Mutations in an antibody Fv modelled against ZapA

The site on cell division protein ZapA, from a Clostridiales bacterium, posed a problem of mixed chemistry. Its largely helical surface placed aliphatic and aromatic side chains among threonines, glutamates and basic residues, so a binder had to cover nonpolar groups without stranding nearby charges.

Target (possibly a single domain): MEKQKITVTVAGKSYTLVSSDPPAYVKRVATFVDRKLSETAAVTNLPSGQAAVLTCFHLAEELLKAQDENTMLRRQNEQLARYNAQTAQMNNEQ

Starting Fv: VH: DVQLQESGPSLVKPSQTLSLTCSVTGDSIISDFWSWIRKFPGNRLEYMGYVNNDGGTFYNPSLKSRISITRDTSKNQYYLDLNSVTTEDTATYYCANVFLTYWGQGTLVTVSA VL: DIVLTQSPATLSVTPGNSVSLSCRASQSISYLLHWYQQKSHESPRLLIKYASTLESGIPSRFRGRGRGTRFRLSINSVETEDFGMYFCQQAANPPQTFGGGTKLEIK

All structures and effects described here were computed, not measured. Binder residues are prefixed VH or VL, and unprefixed residues belong to ZapA. Numbering is sequential along each chain and follows no antibody scheme. Each mutant was made from, and compared with, the best design so far, termed the baseline.

1. With VH F99W, VL S52D and VL P94G in place, predicted binding was stronger than for the starting Fv. In CDR-H3, VH F99 had packed against T40, V43, L54 and H58; in a shifted pose, the larger indole met E39, L54 and H58. VL D52 formed a new salt bridge with R35, while VL G94 only grazed A42, where proline had contacted N45. Their contributions could not be separated, and all three entered the baseline.

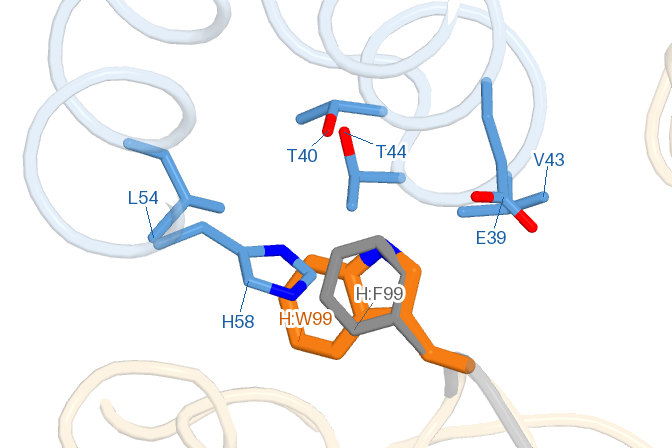
VH F99W near E39, L54 and H58, with the old binder overlaid on the new pose and the old side chain gray, the new one orange and target residues blue. Here and below, any dashes link polar atoms that lie close in one sampled model; the text goes by what most predictions agree on, which may be fewer bonds.

2. When VH S31F, VL A91T and VL P95L were made, predicted binding went up. VH F31 reached the aromatic F57, which serine had not steadily touched in the baseline. VL T91 rested on V43, whereas alanine had met E39, and VL residue 95 stayed out of contact. The pose moved again, bringing hydrogen bonds from VH W99 to H58 and VH Y102 to E61. Better nonpolar matching may have helped, and this mutant became the baseline.

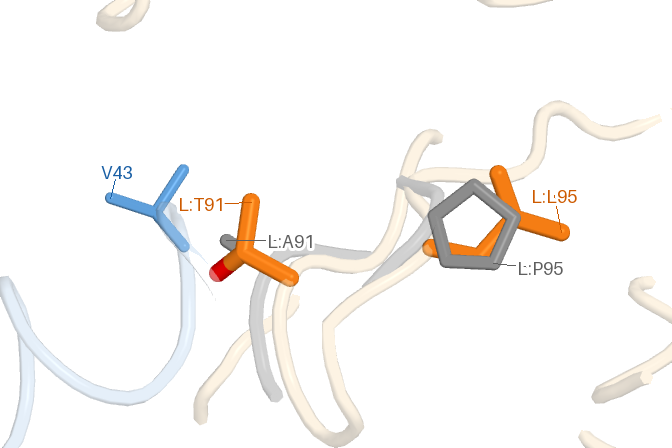
VL A91T and VL P95L with V43, the old binder overlaid on the new pose.

3. Upon VH F58L, VH W99F and VL I29V, the complex was predicted to form far less readily. Lacking the indole NH, VH F99 could not keep the hydrogen bond to H58, and it also lost V43 and L54. VH L58 only brushed N45, on which phenylalanine had packed, and VL residue 29 remained outside the interface. Contacts with F57 and E61 lapsed elsewhere. The baseline was kept.

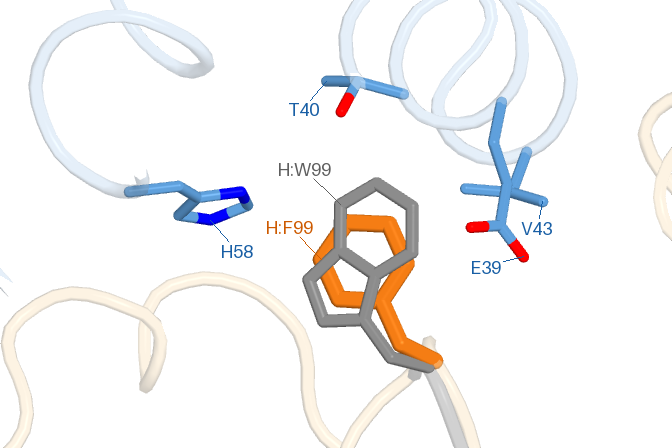
VH W99F near T40, V43 and H58, the old binder overlaid on the new pose.

4. Modelling suggested that VH Y50Q, VL L32Y and VL G94L greatly loosened binding. No reliable pose emerged, leaving only the former contacts to interpret. VH Y50 had lain against T44 and hydrogen-bonded to its backbone, VL G94 had made a main-chain hydrogen bond with A42, and VL L32 had been peripheral. Loss of the ring or crowding near A42 may have contributed.

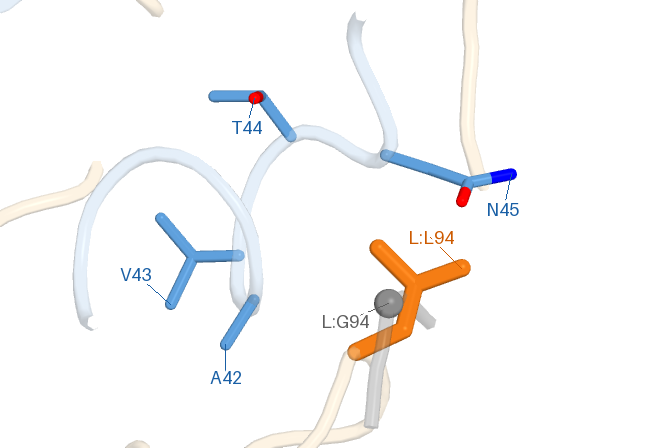
VL G94L beside A42, V43, T44 and N45.

5. With VH W99L, VL Y31N and VL L32N in place, predicted binding was much weaker than for the baseline, and the Fv could not be placed with confidence. The mutations removed the indole serving H58 and its nonpolar neighbours, along with the tyrosine that packed and hydrogen-bonded at E39. The smaller replacements probably lacked the necessary reach and surface.

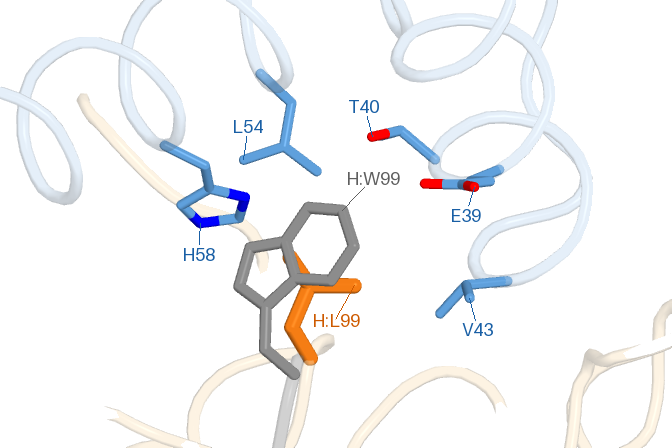
VH W99L near T40, V43, L54 and H58.

6. When VL Y31V, VL A92F and VL G94H were made, predicted binding fell sharply. Valine at VL 31 touched R35 but gave up tyrosine's packing and hydrogen bond at E39. VL F92 only skimmed A42, as alanine had. VL H94 exchanged the A42 backbone bond for one to the V43 backbone and packed on V43 and N45. These gains apparently did not offset the losses, which included VH W99 leaving L54.

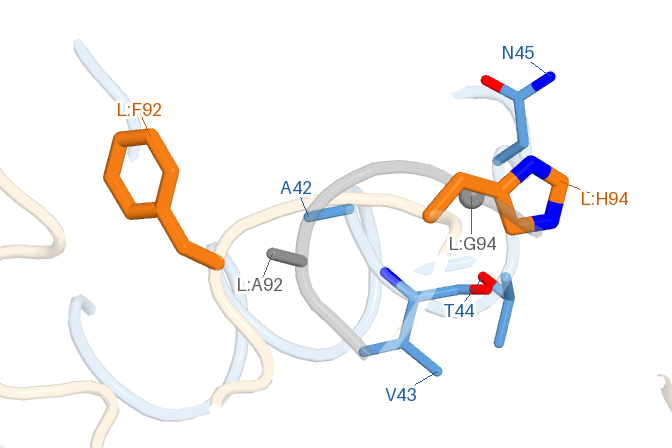
VL G94H and VL A92F beside A42, V43 and N45.

7. Upon VH Y50H, VL S56H and VL Q96W, the complex was predicted to form much less readily, with no dependable pose. Histidine, although aromatic, may have been too short to bond to the T44 backbone as VH Y50 had. Tryptophan added bulk where VL Q96 already rested on V43, whereas VL S56 had scarcely reached E69.

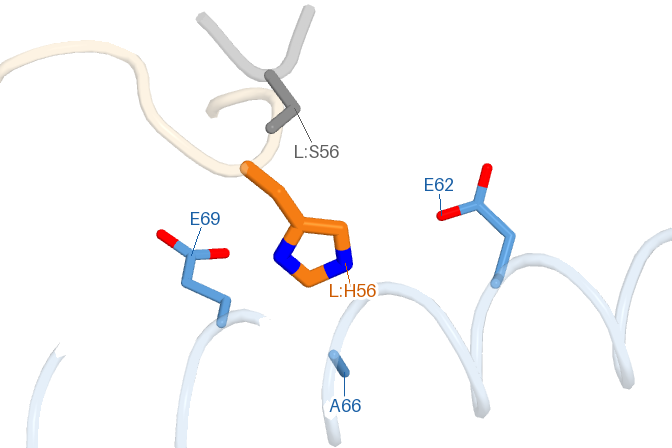
VL S56H near E62, A66 and E69.

8. The modelled complex suggested that VH F58L, VL L32F and VL T91L loosened binding relative to the baseline. VH L58 maintained the N45 contact, VL F32 packed more closely on A42, and VL L91 covered A42 as well as V43. However, VL Y31 lost its hydrogen bond to E39 and VH F33 left L46, so the added bulk may have displaced more useful interactions.

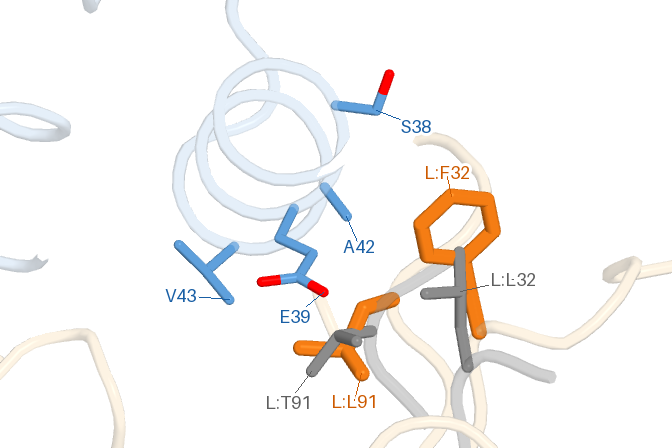
VL T91L and VL L32F beside E39, A42 and V43.

9. With VH N52G, VH D54E and VH F58L in place, predicted binding was stronger than for the baseline. VH residues 52 and 54 made no lasting target contact before or after, and VH L58 only grazed T44 and N45, where phenylalanine had packed on N45. Elsewhere, VL S56 gained a hydrogen bond to E69 and VL Q96 eased off V43. The contacts did not clearly explain the improvement. All three CDR-H2 mutations were carried forward.

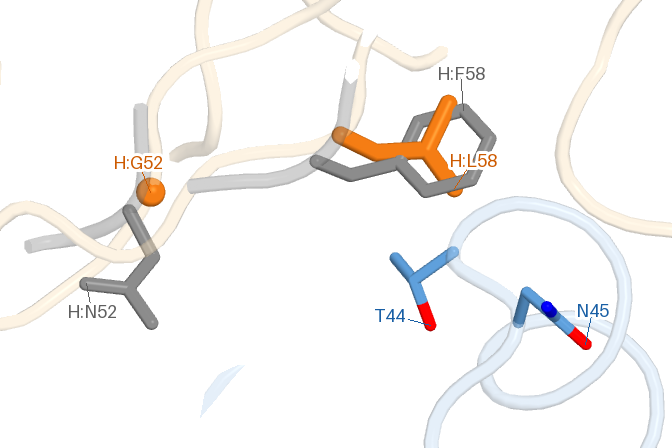
VH F58L and VH N52G with T44 and N45.

10. When VH W99F, VL T91A and VL Q96R were made, predicted binding went down. In a shifted pose, VH F99 picked up K36 and E39 but lost V43, L54 and the hydrogen bond to H58. VL A91 moved to E39, forfeiting threonine's packing and main-chain bond with V43. VL R96 now lay against V43, but VH Y102 disengaged from E61. The baseline stood.

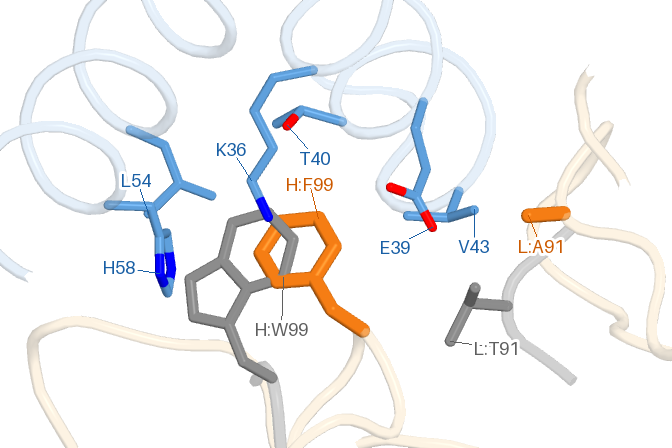
VH W99F and VL T91A near E39, V43, L54 and H58, the old binder overlaid on the new pose.

11. Upon VH Y50R, VL G94D and VL Q96T, the complex was predicted to form far less readily, and its geometry was uncertain. Charged side chains replaced the tyrosine at T44 and the glycine at A42, along a stretch of ZapA that offered no opposite charge. Burying them there would probably have been costly. VL Q96 had been only lightly in touch with V43.

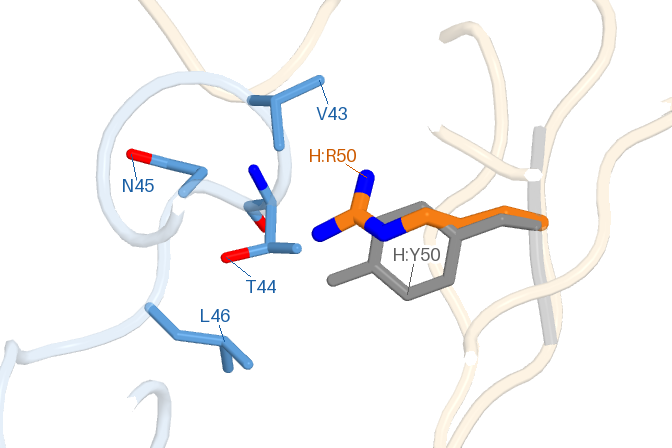
VH Y50R near V43, T44, N45 and L46, the mutant overlaid on the earlier design's pose.

12. The modelled complex suggested that VH W99F, VL I29V and VL S30R markedly loosened binding. VH F99 contacted E39, T40 and H58, again without V43, L54 or the hydrogen bond. Neither VL position steadily touched ZapA before or after. This pointed to the loss of tryptophan, although indirect effects on CDR-L1 could not be excluded.

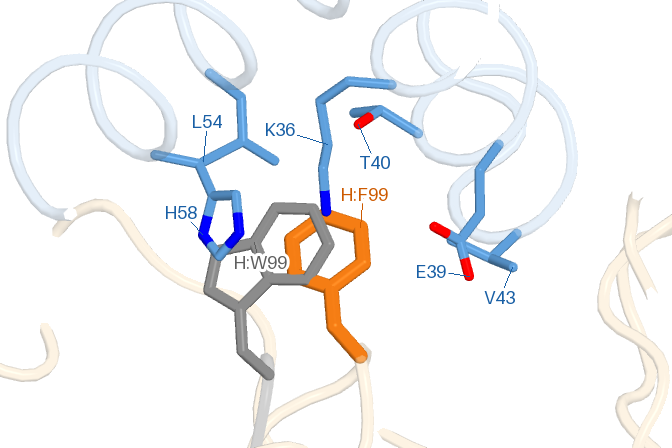
VH W99F near T40, V43, L54 and H58.

13. With VH D32L, VH Y50G and VL G94L in place, predicted binding was far weaker than for the baseline, and no credible pose was found. Leucine removed the VH D32 charge that had sat close to the like-charged E61. Any relief was presumably outweighed by deleting the ring on T44 or by enlarging the residue bonded to the A42 backbone.

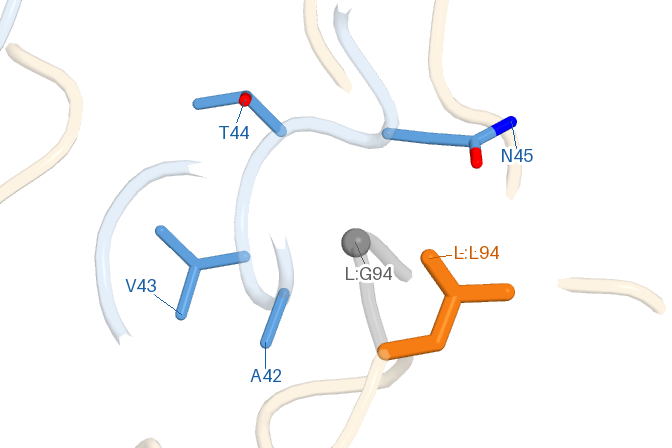
VL G94L beside A42, V43, T44 and N45.

14. When VL Y31L, VL A92P and VL N93G were made, predicted binding dropped steeply. VL Y31 had packed on R35 and E39 and hydrogen-bonded to the glutamate; leucine, with no hydroxyl, held neither residue. The CDR-L3 mutations gave up only faint contacts with A42. VL Y50 took up a hydrogen bond to E39, apparently an insufficient substitute, and VL S56 lost its bond to E69.

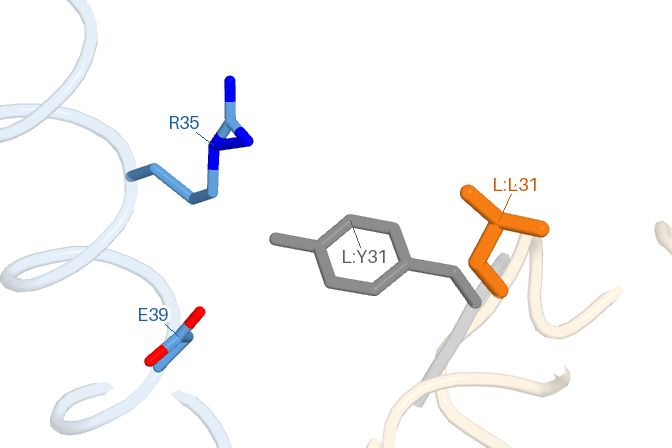
VL Y31L near R35 and E39.

15. Upon VH D32S, VH Y102R and VL T91I, the complex was predicted to form much less readily. VH Y102 had packed on E61 and hydrogen-bonded to both E61 and K65, a dual role suited to a neutral hydroxyl. Arginine instead placed a positive charge near K65. VL I91 still touched V43 but lacked the main-chain bond, and VH S32 shed the charge near E61 while just brushing L54.

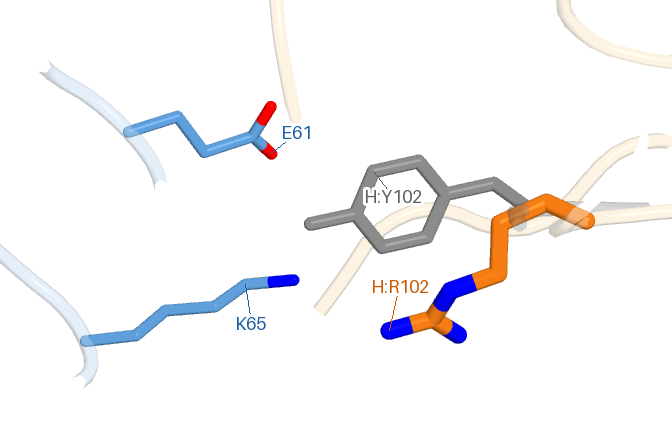
VH Y102R near E61 and K65.

16. Modelling suggested that VH I29F, VH V98F and VH W99F greatly loosened binding, leaving no trustworthy pose. The indole and its bond to H58 were again removed. VH V98 had only skirted V43 and L54, and VH I29 had made no stable contact, so rings at these positions may have disturbed the loops themselves.

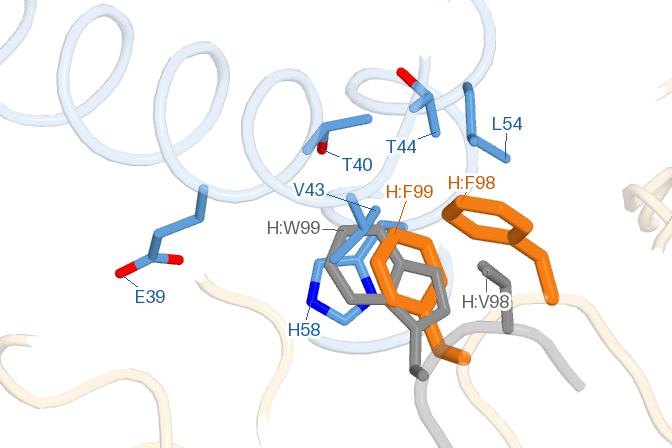
VH W99F and VH V98F near V43, L54 and H58.

17. With VH D32A, VH F33Y and VL T91F in place, predicted binding was much weaker than for the baseline. VH Y33 preserved the packing on T44, L46 and L54, and VH A32 made no steady contact. VL F91 spread across E39 and V43 without the main-chain bond. The hydrogen bonds from VH W99 to H58 and VL Y31 to E39 both disappeared, possibly because the new ring crowded the interface.

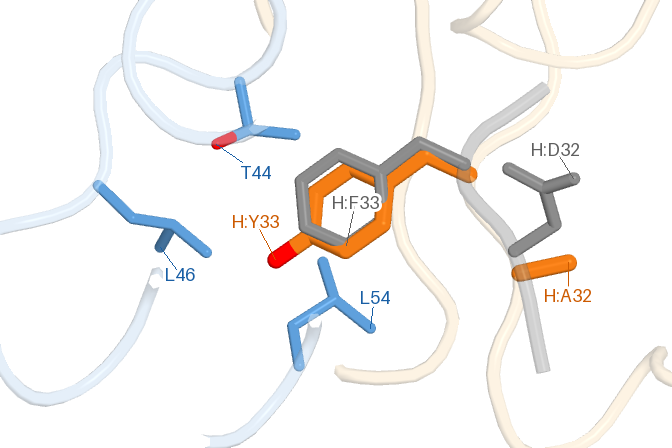
VH F33Y and VH D32A near T44, L46 and L54, the old binder overlaid on the new pose.

18. When VH Y50D, VH L58D and VL G94A were made, predicted binding fell substantially and the pose could not be established. Aspartates replaced the tyrosine on T44 and the leucine at the edge of T44 and N45, probably a poor match for this uncharged segment. Alanine added a methyl group to the residue bonded to A42, with an effect that could not be isolated.

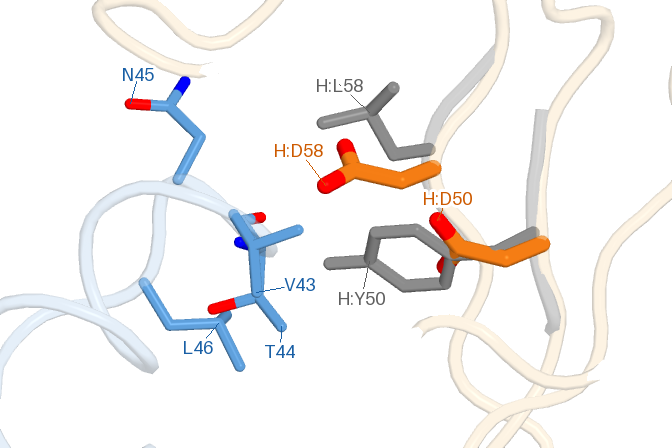
VH Y50D and VH L58D near T44, N45 and L46, the mutant overlaid on the earlier design's pose.

The best design overall was mutant 9, with a confidently modelled interface and much stronger predicted binding than the start. It carried VH S31F, N52G, D54E, F58L and F99W, together with VL S52D, A91T, P94G and P95L.

Final Fv: VH: DVQLQESGPSLVKPSQTLSLTCSVTGDSIIFDFWSWIRKFPGNRLEYMGYVGNEGGTLYNPSLKSRISITRDTSKNQYYLDLNSVTTEDTATYYCANVWLTYWGQGTLVTVSA VL: DIVLTQSPATLSVTPGNSVSLSCRASQSISYLLHWYQQKSHESPRLLIKYADTLESGIPSRFRGRGRGTRFRLSINSVETEDFGMYFCQQTANGLQTFGGGTKLEIK

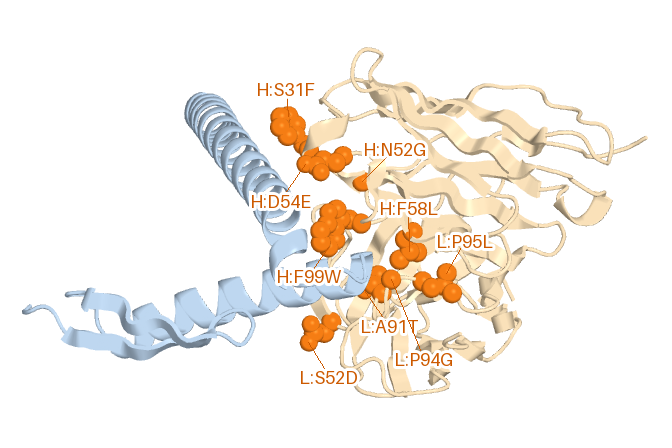
The whole final complex, with ZapA pale blue, the Fv pale orange and side chains differing from the start as orange spheres.

Because mutations always came in groups, individual preferences remained inferences. The predictions favored aromatic side chains at the core: tryptophan at VH 99 to span T40, V43, L54 and H58, phenylalanine at VH 33 for T44, L46 and L54, and phenylalanine at VH 31 for F57. They favored tyrosine where packing and hydrogen bonding were needed together, at VH 50 for T44, VL 31 for E39, and VH 102 for E61 and K65. Small residues, VL T91 and VL G94, suited main-chain bonding with V43 and A42. At the rim, VL K49 paired with E62 and VL S56 bonded to E69.

The predictions disfavored mutants that replaced VH W99 or those tyrosines, enlarged VL 91 or VL 94, or brought a positive charge near K65. Every mutant lacking VH Y50 lost a reliable pose. Removing the VH D32 charge near E61 rescued no mutant, and extra nonpolar contact did not make up for lost hydrogen bonds.